The target was the CXXX repeat peptide modification system protein from Eubacteriales.

Target sequence: MMNHIKVGKVTVAEKNFMLPIYNRRASLEELILTVSEKVHPDLYGKINNDLASTRIEYDNWWQKMQQKYSWKVNQNGYWIMDFNTCEVMLNEECEQANV

Starting antibody Fv, with heavy (HC) and light (LC) chains each numbered sequentially: VH: EVQLQQSGAELVRAGSSVKMSCKASGYFFTRAEMNWVKQRPGQGLEWIGYITPEKGLAKYNEKFKGKTTLTVDKSSSTAYMQLRSLTSEDSAVYFCARPRRGPGSSGLAYWGQGTTLTVSS VL: DISMTQGTSSLSARLGDRVTISCRASQDISSYVNWYQQKPDGTVSLLIYYASNLASGVPSRFSGSGSGTDYSLTISTLEQEDIATYFCQQSYGVPRTFGGGTKLEIK

The predicted pose of the binder on its target:
């Protein structure tokens, strides 16, 4: 269903910049699922705000990479990075999404 | 082709609630957040918030937090916005919009046709 | 909140003119600005993302520029179909905010 197509690489320094942002976003996404907004509204709000800000940093890094490397953009795909190799792949979702 | 089809115009009384819909097609519904934007007659655009369909997590512009509730139904690829305690200030056109896919997905590339809400006293 | 100010709410120009619409952010937004066109029928479309990237299907007479707090949208040769209201929008922070809009008319 998914096709992985290598589109390029980033530098180690670029990967090192993104890695903590990626990890923070993943951690906040897991954390927010464990907190009830009704029971802990202030804590939930802080997590949700931090997640929103971290998602912006995540998207901004990808915008900078697209501008630098001019990788082809696919309407129905998304890019992922292998943090060990610094390789960037385009994931194309299945043919059912090609409508 | 990505399409966002919004529900029809609503005429409702002040003090009531309304729920409008945005049906998405042409992409995996869970792969992009759904944004909502308000436009009062003759006015500019105002961002209400977004919802991430995979987990149902919403982020609101603080101005609209208590006025609005964003939800999704993943099985029908439909996003919903409920407005409560309606006043004349809520009379507006409401758009759903989806960002670009790929890096820099902050630009809203796909827009629904808008749902006109008229609140009567 | 980051405010976006479009210095002109209404602008008249002739067909074929070069038109520039400005937008200023209340803080540095590092080129995280998008531009939208709203046609008279209410249809909204994305023109420019990340300050200077042309969205898919948008005519090459449109361009975006700027940095820091100051950004602009330029139409190199105004055409009849460009009659619309133009909005800038920052995507640097939450909440995302729009400028007040610039209505473009033919004189």
């Amino acid at each position: 269903m998914m096709n992985h197509i290598k589109v390029g690489k980033v530098t180690v320094a670029e990967k090192n910049f993104m890695l903590p942002i990626y990890n923070r976003r993943a951690s906040l996404e897991e954390l927010i699922l464990t907190v009830s907004e009704k029971v802990h509204p202030d804590l939930y709000g802080k997590i949700n705000n931090d997640l929103a800000s971290t998602r912006i940093e995540y998207d901004n890094w990808w915008q900078k990479m697209q501008q630098k490397y001019s990788w082809k953009v696919n309407q129905n795909g998304y890019w992922i990075m292998d943090f060990n190799t610094c390789e960037v792949m385009l994931n194309e979702e299945c043919e059912q999404a090609n409508v | 082709e990505v399409q966002l089809q919004q529900s029809g115009a609503e005429l409702v009384r002040a003090g009531s609630s309304v729920k409008m819909s945005c049906k998405a097609s042409g992409y995996f519904f869970t792969r992009a957040e759904m944004n909502w934007v308000k436009q009062r007659p003759g006015q500019g655009l105002e961002w209400i918030g977004y919802i991430t369909p995979e987990k149902g997590l919403a982020k609101y512009n603080e101005k609209f937090k208590g006025k609005t509730t964003l939800t999704v139904d993943k099985s029908s690829s439909t996003a919903y916005m409920q407005l409560r305690s309606l006043t004349s200030e809520d009379s507006a056109v409401y758009f759903c919009a989806r960002p670009r896919r790929g890096p820099g997905s902050s630009g809203l590339a796909y827009w629904g046709q808008g749902t006109t809400l008229t609140v009567s006293s | 909140d980051i405010s976006m100010t479009q210095g002109t709410s209404s602008l008249s120009a002739r067909l074929g003119d070069r038109v520039t619409i400005s937008c200023r952010a209340s803080q540095d937004i590092s080129s995280y600005v998008n531009w939208y066109q709203q046609k008279p029928d209410g249809t909204v479309s994305l023109l420019i993302y990340y300050a200077s990237n042309l969205a898919s299907g948008v005519p090459s007479r449109f361009s975006g520029s700027g940095s820091g707090t100051d950004y602009s949208l330029t139409i190199s040769t105004l055409e009849q179909e460009d009659i619309a209201t133009y909005f800038c929008q920052q995507s640097y922070g939450v909440p995302r905010t729009f400028g007040g809009g610039t209505k473009l008319e033919i004189k």

All structures and binding effects described here were predicted by computation, not measured.

The first candidate, HC Glu33Ala, was strongly disfavored by the calculation. The CDR-H1 glutamate had formed a salt bridge with target Arg55, and with alanine no reliable binding mode emerged. That suggested the arginine needed an acidic partner. The starting design remained the current lead.

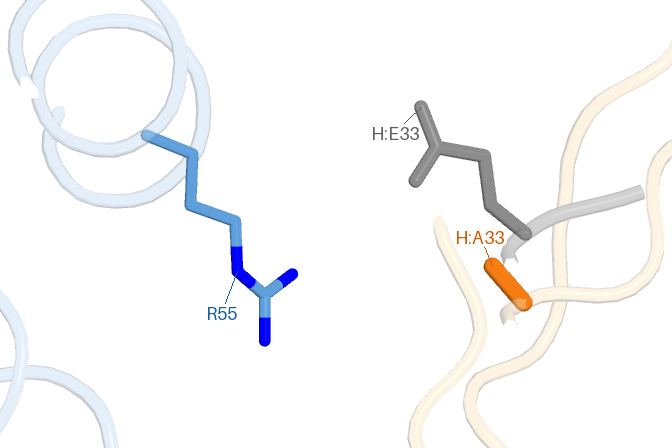
HC Glu33Ala beside target Arg55, with the old side chain in gray, the new one in orange and target residues in blue. The close-ups each come from a single predicted structure, whose polar contacts are dashed; some don't hold up in repeat predictions, and the text doesn't count them.

HC Phe28His made no real difference and was not kept. Either ring in CDR-H1 lay against target Glu93 and Ala97, so this contact apparently did not require phenylalanine.

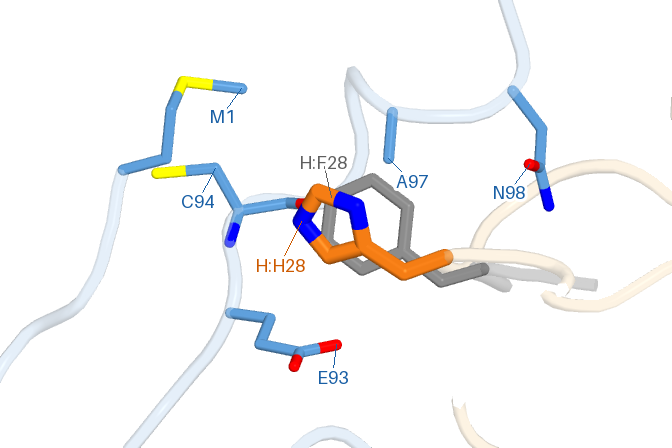
HC Phe28His near target Glu93, Cys94 and Ala97.

The calculation favored LC Ser30Asp, which became the current lead. The CDR-L1 serine had no lasting contact, whereas aspartate formed a salt bridge with target Lys64, the likely source of the gain. LC Asn53 also picked up a hydrogen bond to target Gln67, though that had appeared in the previous candidate without benefit.

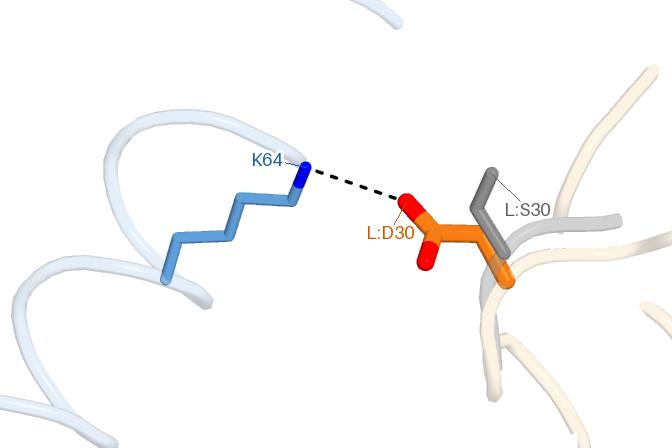
LC Ser30Asp beside target Lys64.

HC Phe29Arg + LC Asn53His + LC Ser56Tyr was disfavored. In CDR-L2, histidine lost the hydrogen bond to target Gln67 and tyrosine settled against target Gln75, while HC position 29 made no stable contact either way. The binder shifted, and HC Arg31 lost its salt bridge to target Glu93. New contacts elsewhere evidently did not compensate, but no single swap could be blamed.

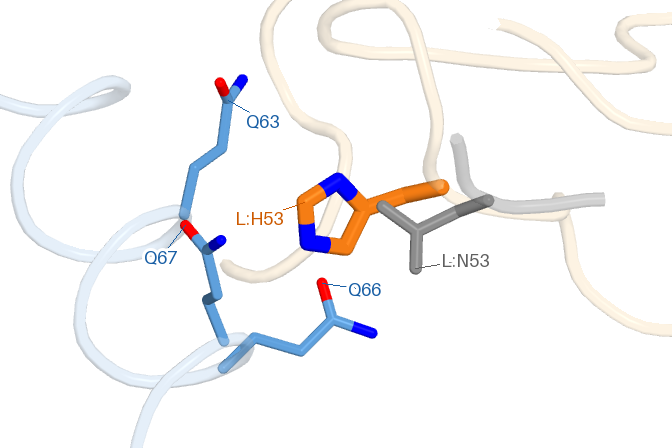
LC Asn53His with target Gln63, Gln66 and Gln67.

HC Gly102Pro was favored and carried forward. Glycine had only grazed target Gly77, but proline packed against target Val73 and Trp79, and neighboring HC Pro103 gained contact with target Gln63. The ring probably helped by covering hydrophobic surface, and may also have stiffened CDR-H3.

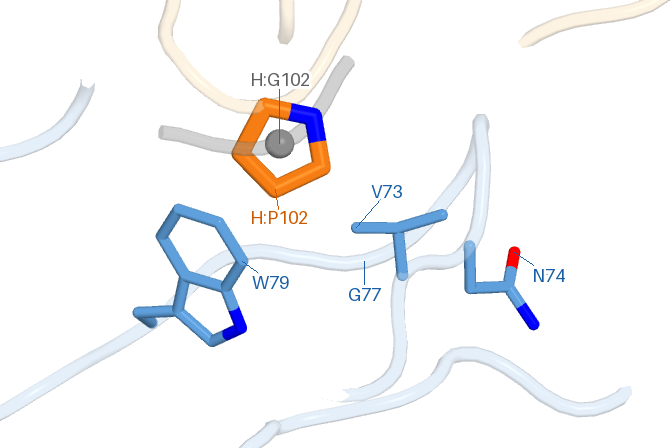
HC Gly102Pro among target Val73, Asn74, Gly77 and Trp79.

With HC Leu57Lys, the design was heavily disfavored. The CDR-H2 leucine had rested on target Ile32, and the lysine variant could not be placed with confidence. A charged group was presumably a poor match for this greasy patch.

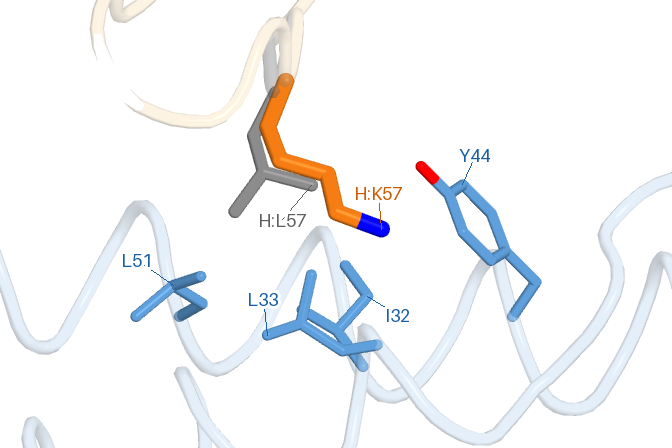
HC Leu57Lys, overlaid on the earlier design's pose, near target Ile32, Leu33, Tyr44 and Leu51.

LC Tyr50His + LC Arg96Ile came out disfavored. The CDR-L2 histidine still packed against target Gln63 but traded packing on target Gln67 for a hydrogen bond, while LC Asn53 lost its own bond to that residue. In CDR-L3, isoleucine gave up the arginine's contact with target Ile56. Reduced packing at either site could have been responsible.

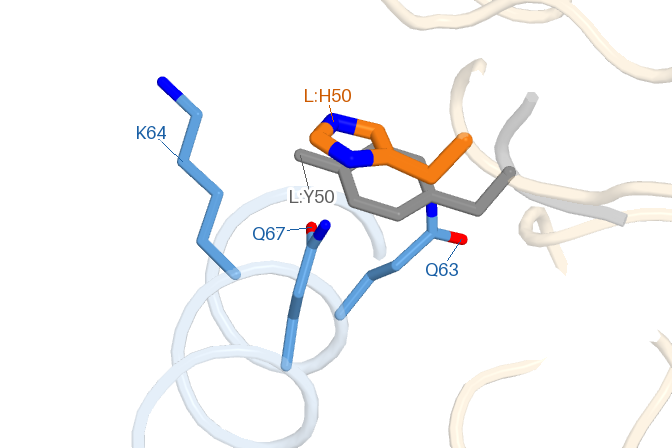
LC Tyr50His with target Gln63, Lys64 and Gln67.

HC Phe28Thr + LC Tyr32Phe was favored, and both swaps entered the current lead. Threonine replaced the ring's packing with a hydrogen bond to target Glu93. The CDR-L1 phenylalanine lost a hydrogen bond to the backbone of target Asn60 but stayed against target Asn60, Gln63 and Lys64, suggesting that the ring mattered more than the hydroxyl. HC Tyr50 also gained packing and a hydrogen bond with target Arg55. The two swaps' contributions could not be separated.

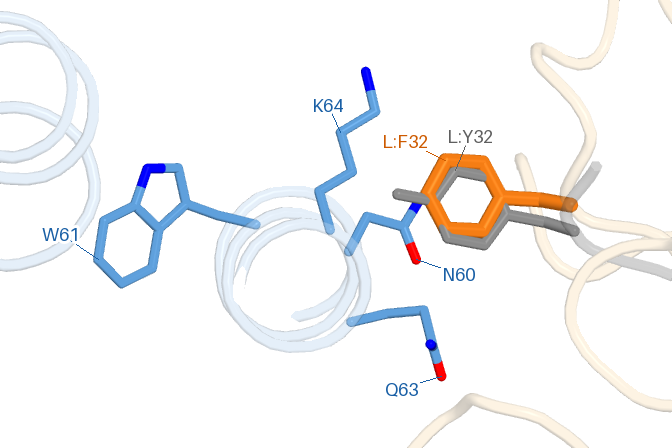
LC Tyr32Phe near target Asn60, Gln63 and Lys64.

The calculation was indifferent to HC Gly26Gln + LC Tyr49Phe, so neither was adopted. HC position 26 only brushed target Asn76 before and after. The LC framework phenylalanine made fuller contact with target Gln63, to no apparent advantage.

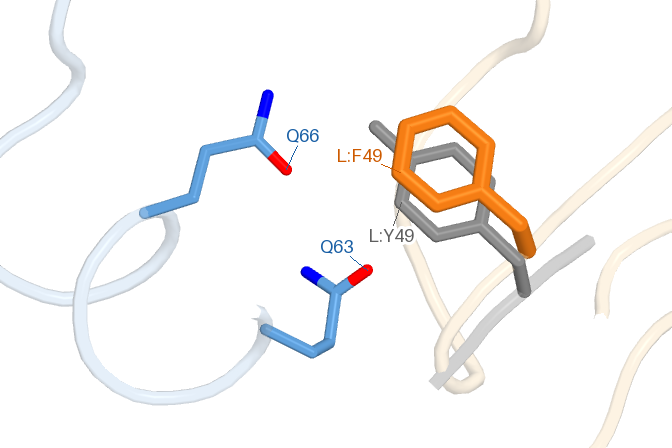
LC Tyr49Phe beside target Gln63 and Gln66.

HC Thr52Asp was neutral and left the current lead in place. Where the CDR-H2 threonine had scarcely reached target Arg55, aspartate formed a salt bridge. However, HC Glu33 and HC Tyr50 both let go of that arginine, so the swap seemed merely to exchange its partners.

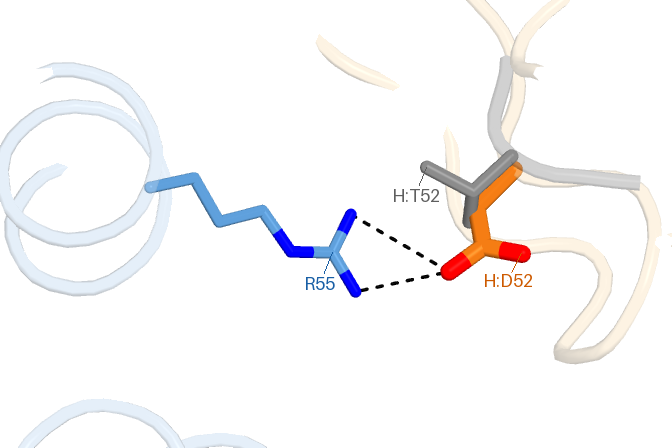
HC Thr52Asp beside target Arg55.

HC Lys55Leu + LC Tyr92Gly was neither favored nor disfavored, and was set aside. The CDR-H2 leucine packed against target Glu29, where lysine had held no steady contact, and LC position 92 stayed at the fringe of target Ile56 and Asn60. Any gain may have been canceled as HC Tyr50 left target Arg55 and LC Arg96 left target Ile56.

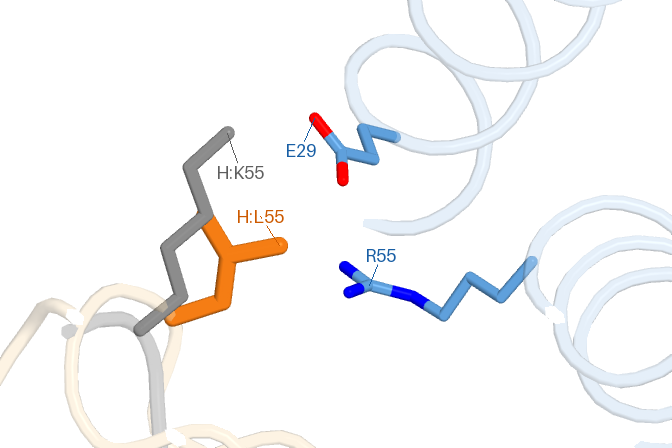
HC Lys55Leu with target Glu29 and Arg55.

The calculation disfavored HC Tyr50Ala + HC Arg100Leu. Alanine removed the tyrosine's packing and hydrogen bond with target Arg55, and the CDR-H3 leucine lost faint contacts with target Gln63 and Gln66. The HC Glu33 salt bridge also disappeared, as did the bond from HC Lys59 to target Asn49. Leaving target Arg55 without a replacement partner was a plausible cause.

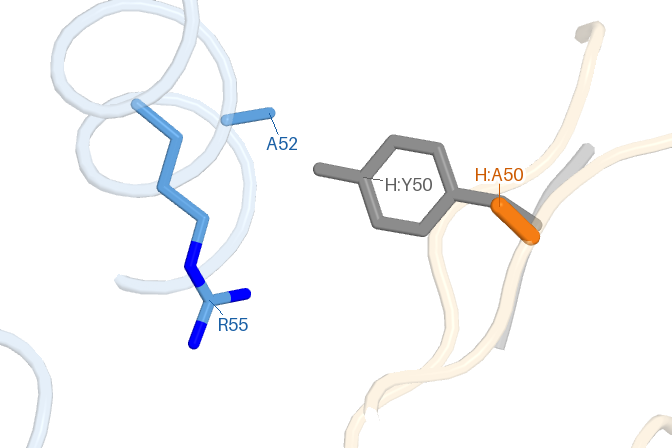
HC Tyr50Ala near target Ala52 and Arg55.

HC Thr52Asp + HC Lys55Leu + LC Arg96Leu was favored and became the current lead. Aspartate again took over target Arg55 from HC Glu33 and HC Tyr50, despite lying near the like charge of target Glu29. HC Leu55 now covered target Leu33 as well as Glu29, while LC Leu96 only skimmed target Ile56. Farther away, HC Pro102 reached target Leu90, and HC Pro103 added packing on target Tyr58 and a backbone hydrogen bond to target Trp79. Both HC swaps had appeared in neutral candidates, so the gain could have come from pairing them, from the LC swap, or from all three.

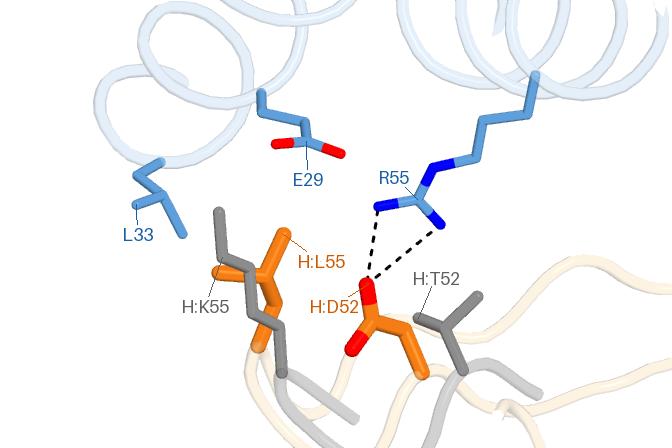
HC Thr52Asp + HC Lys55Leu with target Glu29, Leu33 and Arg55.

HC Lys59Tyr + LC Ser52Lys came out about level and was dropped. The CDR-H2 tyrosine preserved the hydrogen bond to target Asn49 and the packing on target Ala52, apparently doing the lysine's job while also leaning on target Asn48. The new LC lysine found no stable partner.

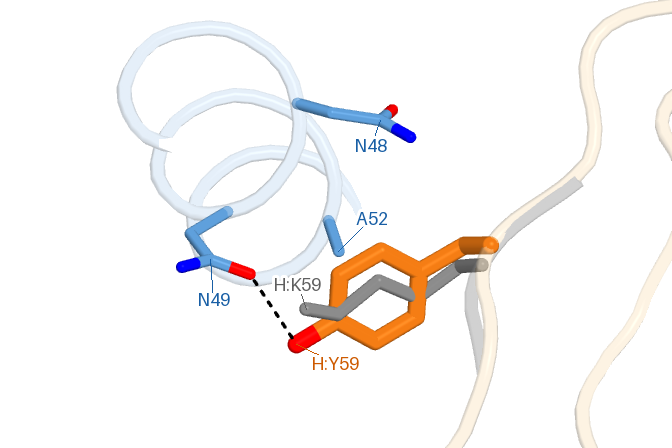
HC Lys59Tyr near target Asn48, Asn49 and Ala52.

HC Thr28Pro + LC Phe32Val + LC Tyr50Ser was disfavored by a wide margin. Proline lost the hydrogen bond to target Glu93, and valine kept target Asn60 but no longer reached target Gln63 or Lys64. Serine made hydrogen bonds to target Gln63 and Gln67 but lost packing on the latter, and CDR-H3 shed several contacts. Removing two aromatic rings from the target helix probably hurt, although the proline may have contributed.

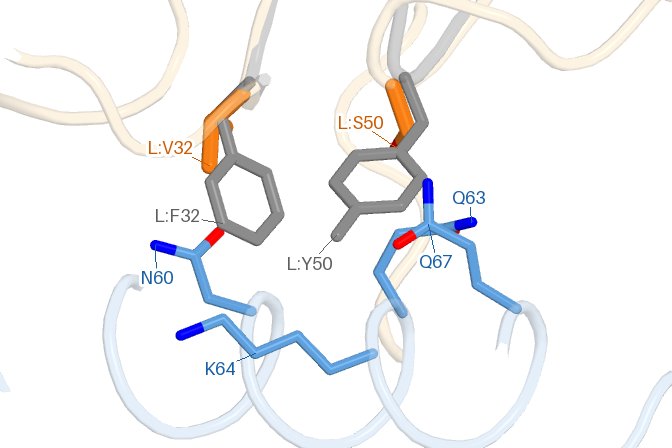
LC Phe32Val + LC Tyr50Ser with target Asn60, Gln63, Lys64 and Gln67.

HC Gly104Ala left the prediction essentially unchanged and was not retained. Alanine packed against target Trp62 and Gln63, where glycine had made only glancing contacts along the helix. Meanwhile HC Pro102 lost target Val73, Tyr78 and Trp79, so CDR-H3 seemed to trade one patch for another.

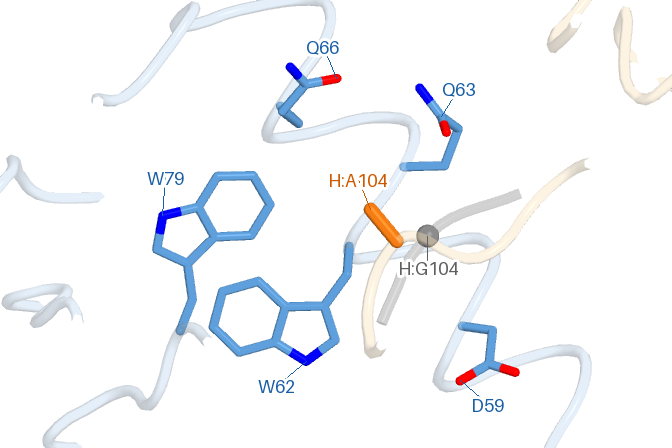
HC Gly104Ala near target Trp62, Gln63 and Trp79.

HC Tyr27Lys + HC Tyr50Asp + LC Asp30Ala was strongly disfavored. HC position 27 exchanged a marginal contact with target Asn76 for one with target Val99, and HC position 50 lost its light touch on target Ala52 and Arg55. Alanine erased the salt bridge to target Lys64. Given the earlier benefit of LC Asp30, that loss likely mattered, though the HC swaps could have added to it.

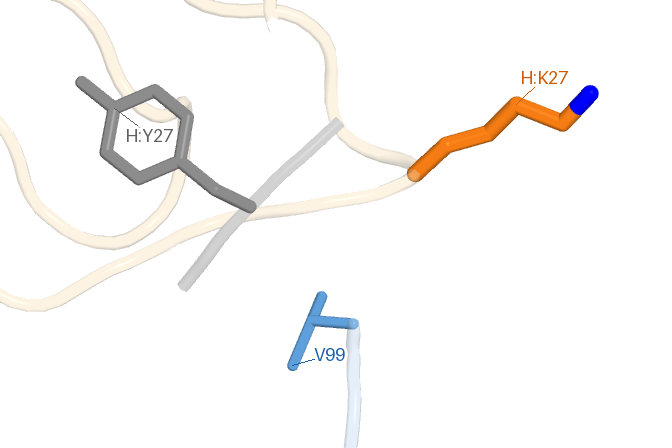
HC Tyr27Lys near target Val99, with the old binder overlaid on the new pose.

The best design overall, strongly favored over the start and with a confidently predicted interface, carried HC Phe28Thr + HC Thr52Asp + HC Lys55Leu + HC Gly102Pro + LC Ser30Asp + LC Tyr32Phe + LC Arg96Leu.

Final sequence: VH: EVQLQQSGAELVRAGSSVKMSCKASGYTFTRAEMNWVKQRPGQGLEWIGYIDPELGLAKYNEKFKGKTTLTVDKSSSTAYMQLRSLTSEDSAVYFCARPRRPPGSSGLAYWGQGTTLTVSS VL: DISMTQGTSSLSARLGDRVTISCRASQDIDSFVNWYQQKPDGTVSLLIYYASNLASGVPSRFSGSGSGTDYSLTISTLEQEDIATYFCQQSYGVPLTFGGGTKLEIK

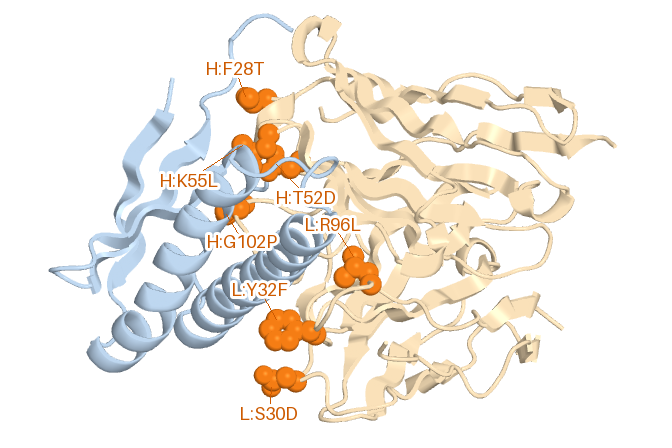
The whole final complex, with the target in pale blue, the binder in pale orange and side chains that differ from the start as orange spheres.

Against this target, the predictions favored matched charges flanking close nonpolar packing. The clearest single gains were an aspartate at LC 30 facing target Lys64 and a proline at HC 102, which joined HC Pro103 on the patch around target Trp79. Favored designs always gave target Arg55 an acid, from HC 33 or HC 52, and kept a hydrophobic HC Leu57 on target Ile32.

With less direct support, the predictions also favored leucine at HC 55 against target Leu33, and aromatic rings at LC 32 and LC 50 along the target helix from Asn60 to Gln67. Polar partners completed the modelled interface: HC Thr28 and HC Arg31 for target Glu93, LC Asn53 for target Gln67, and lysine or tyrosine at HC 59 for target Asn49. The calculation argued against leaving target Arg55 or Lys64 unpaired, putting lysine at HC 57, or shrinking the two LC rings, and it gave little reward for new contacts that displaced existing ones.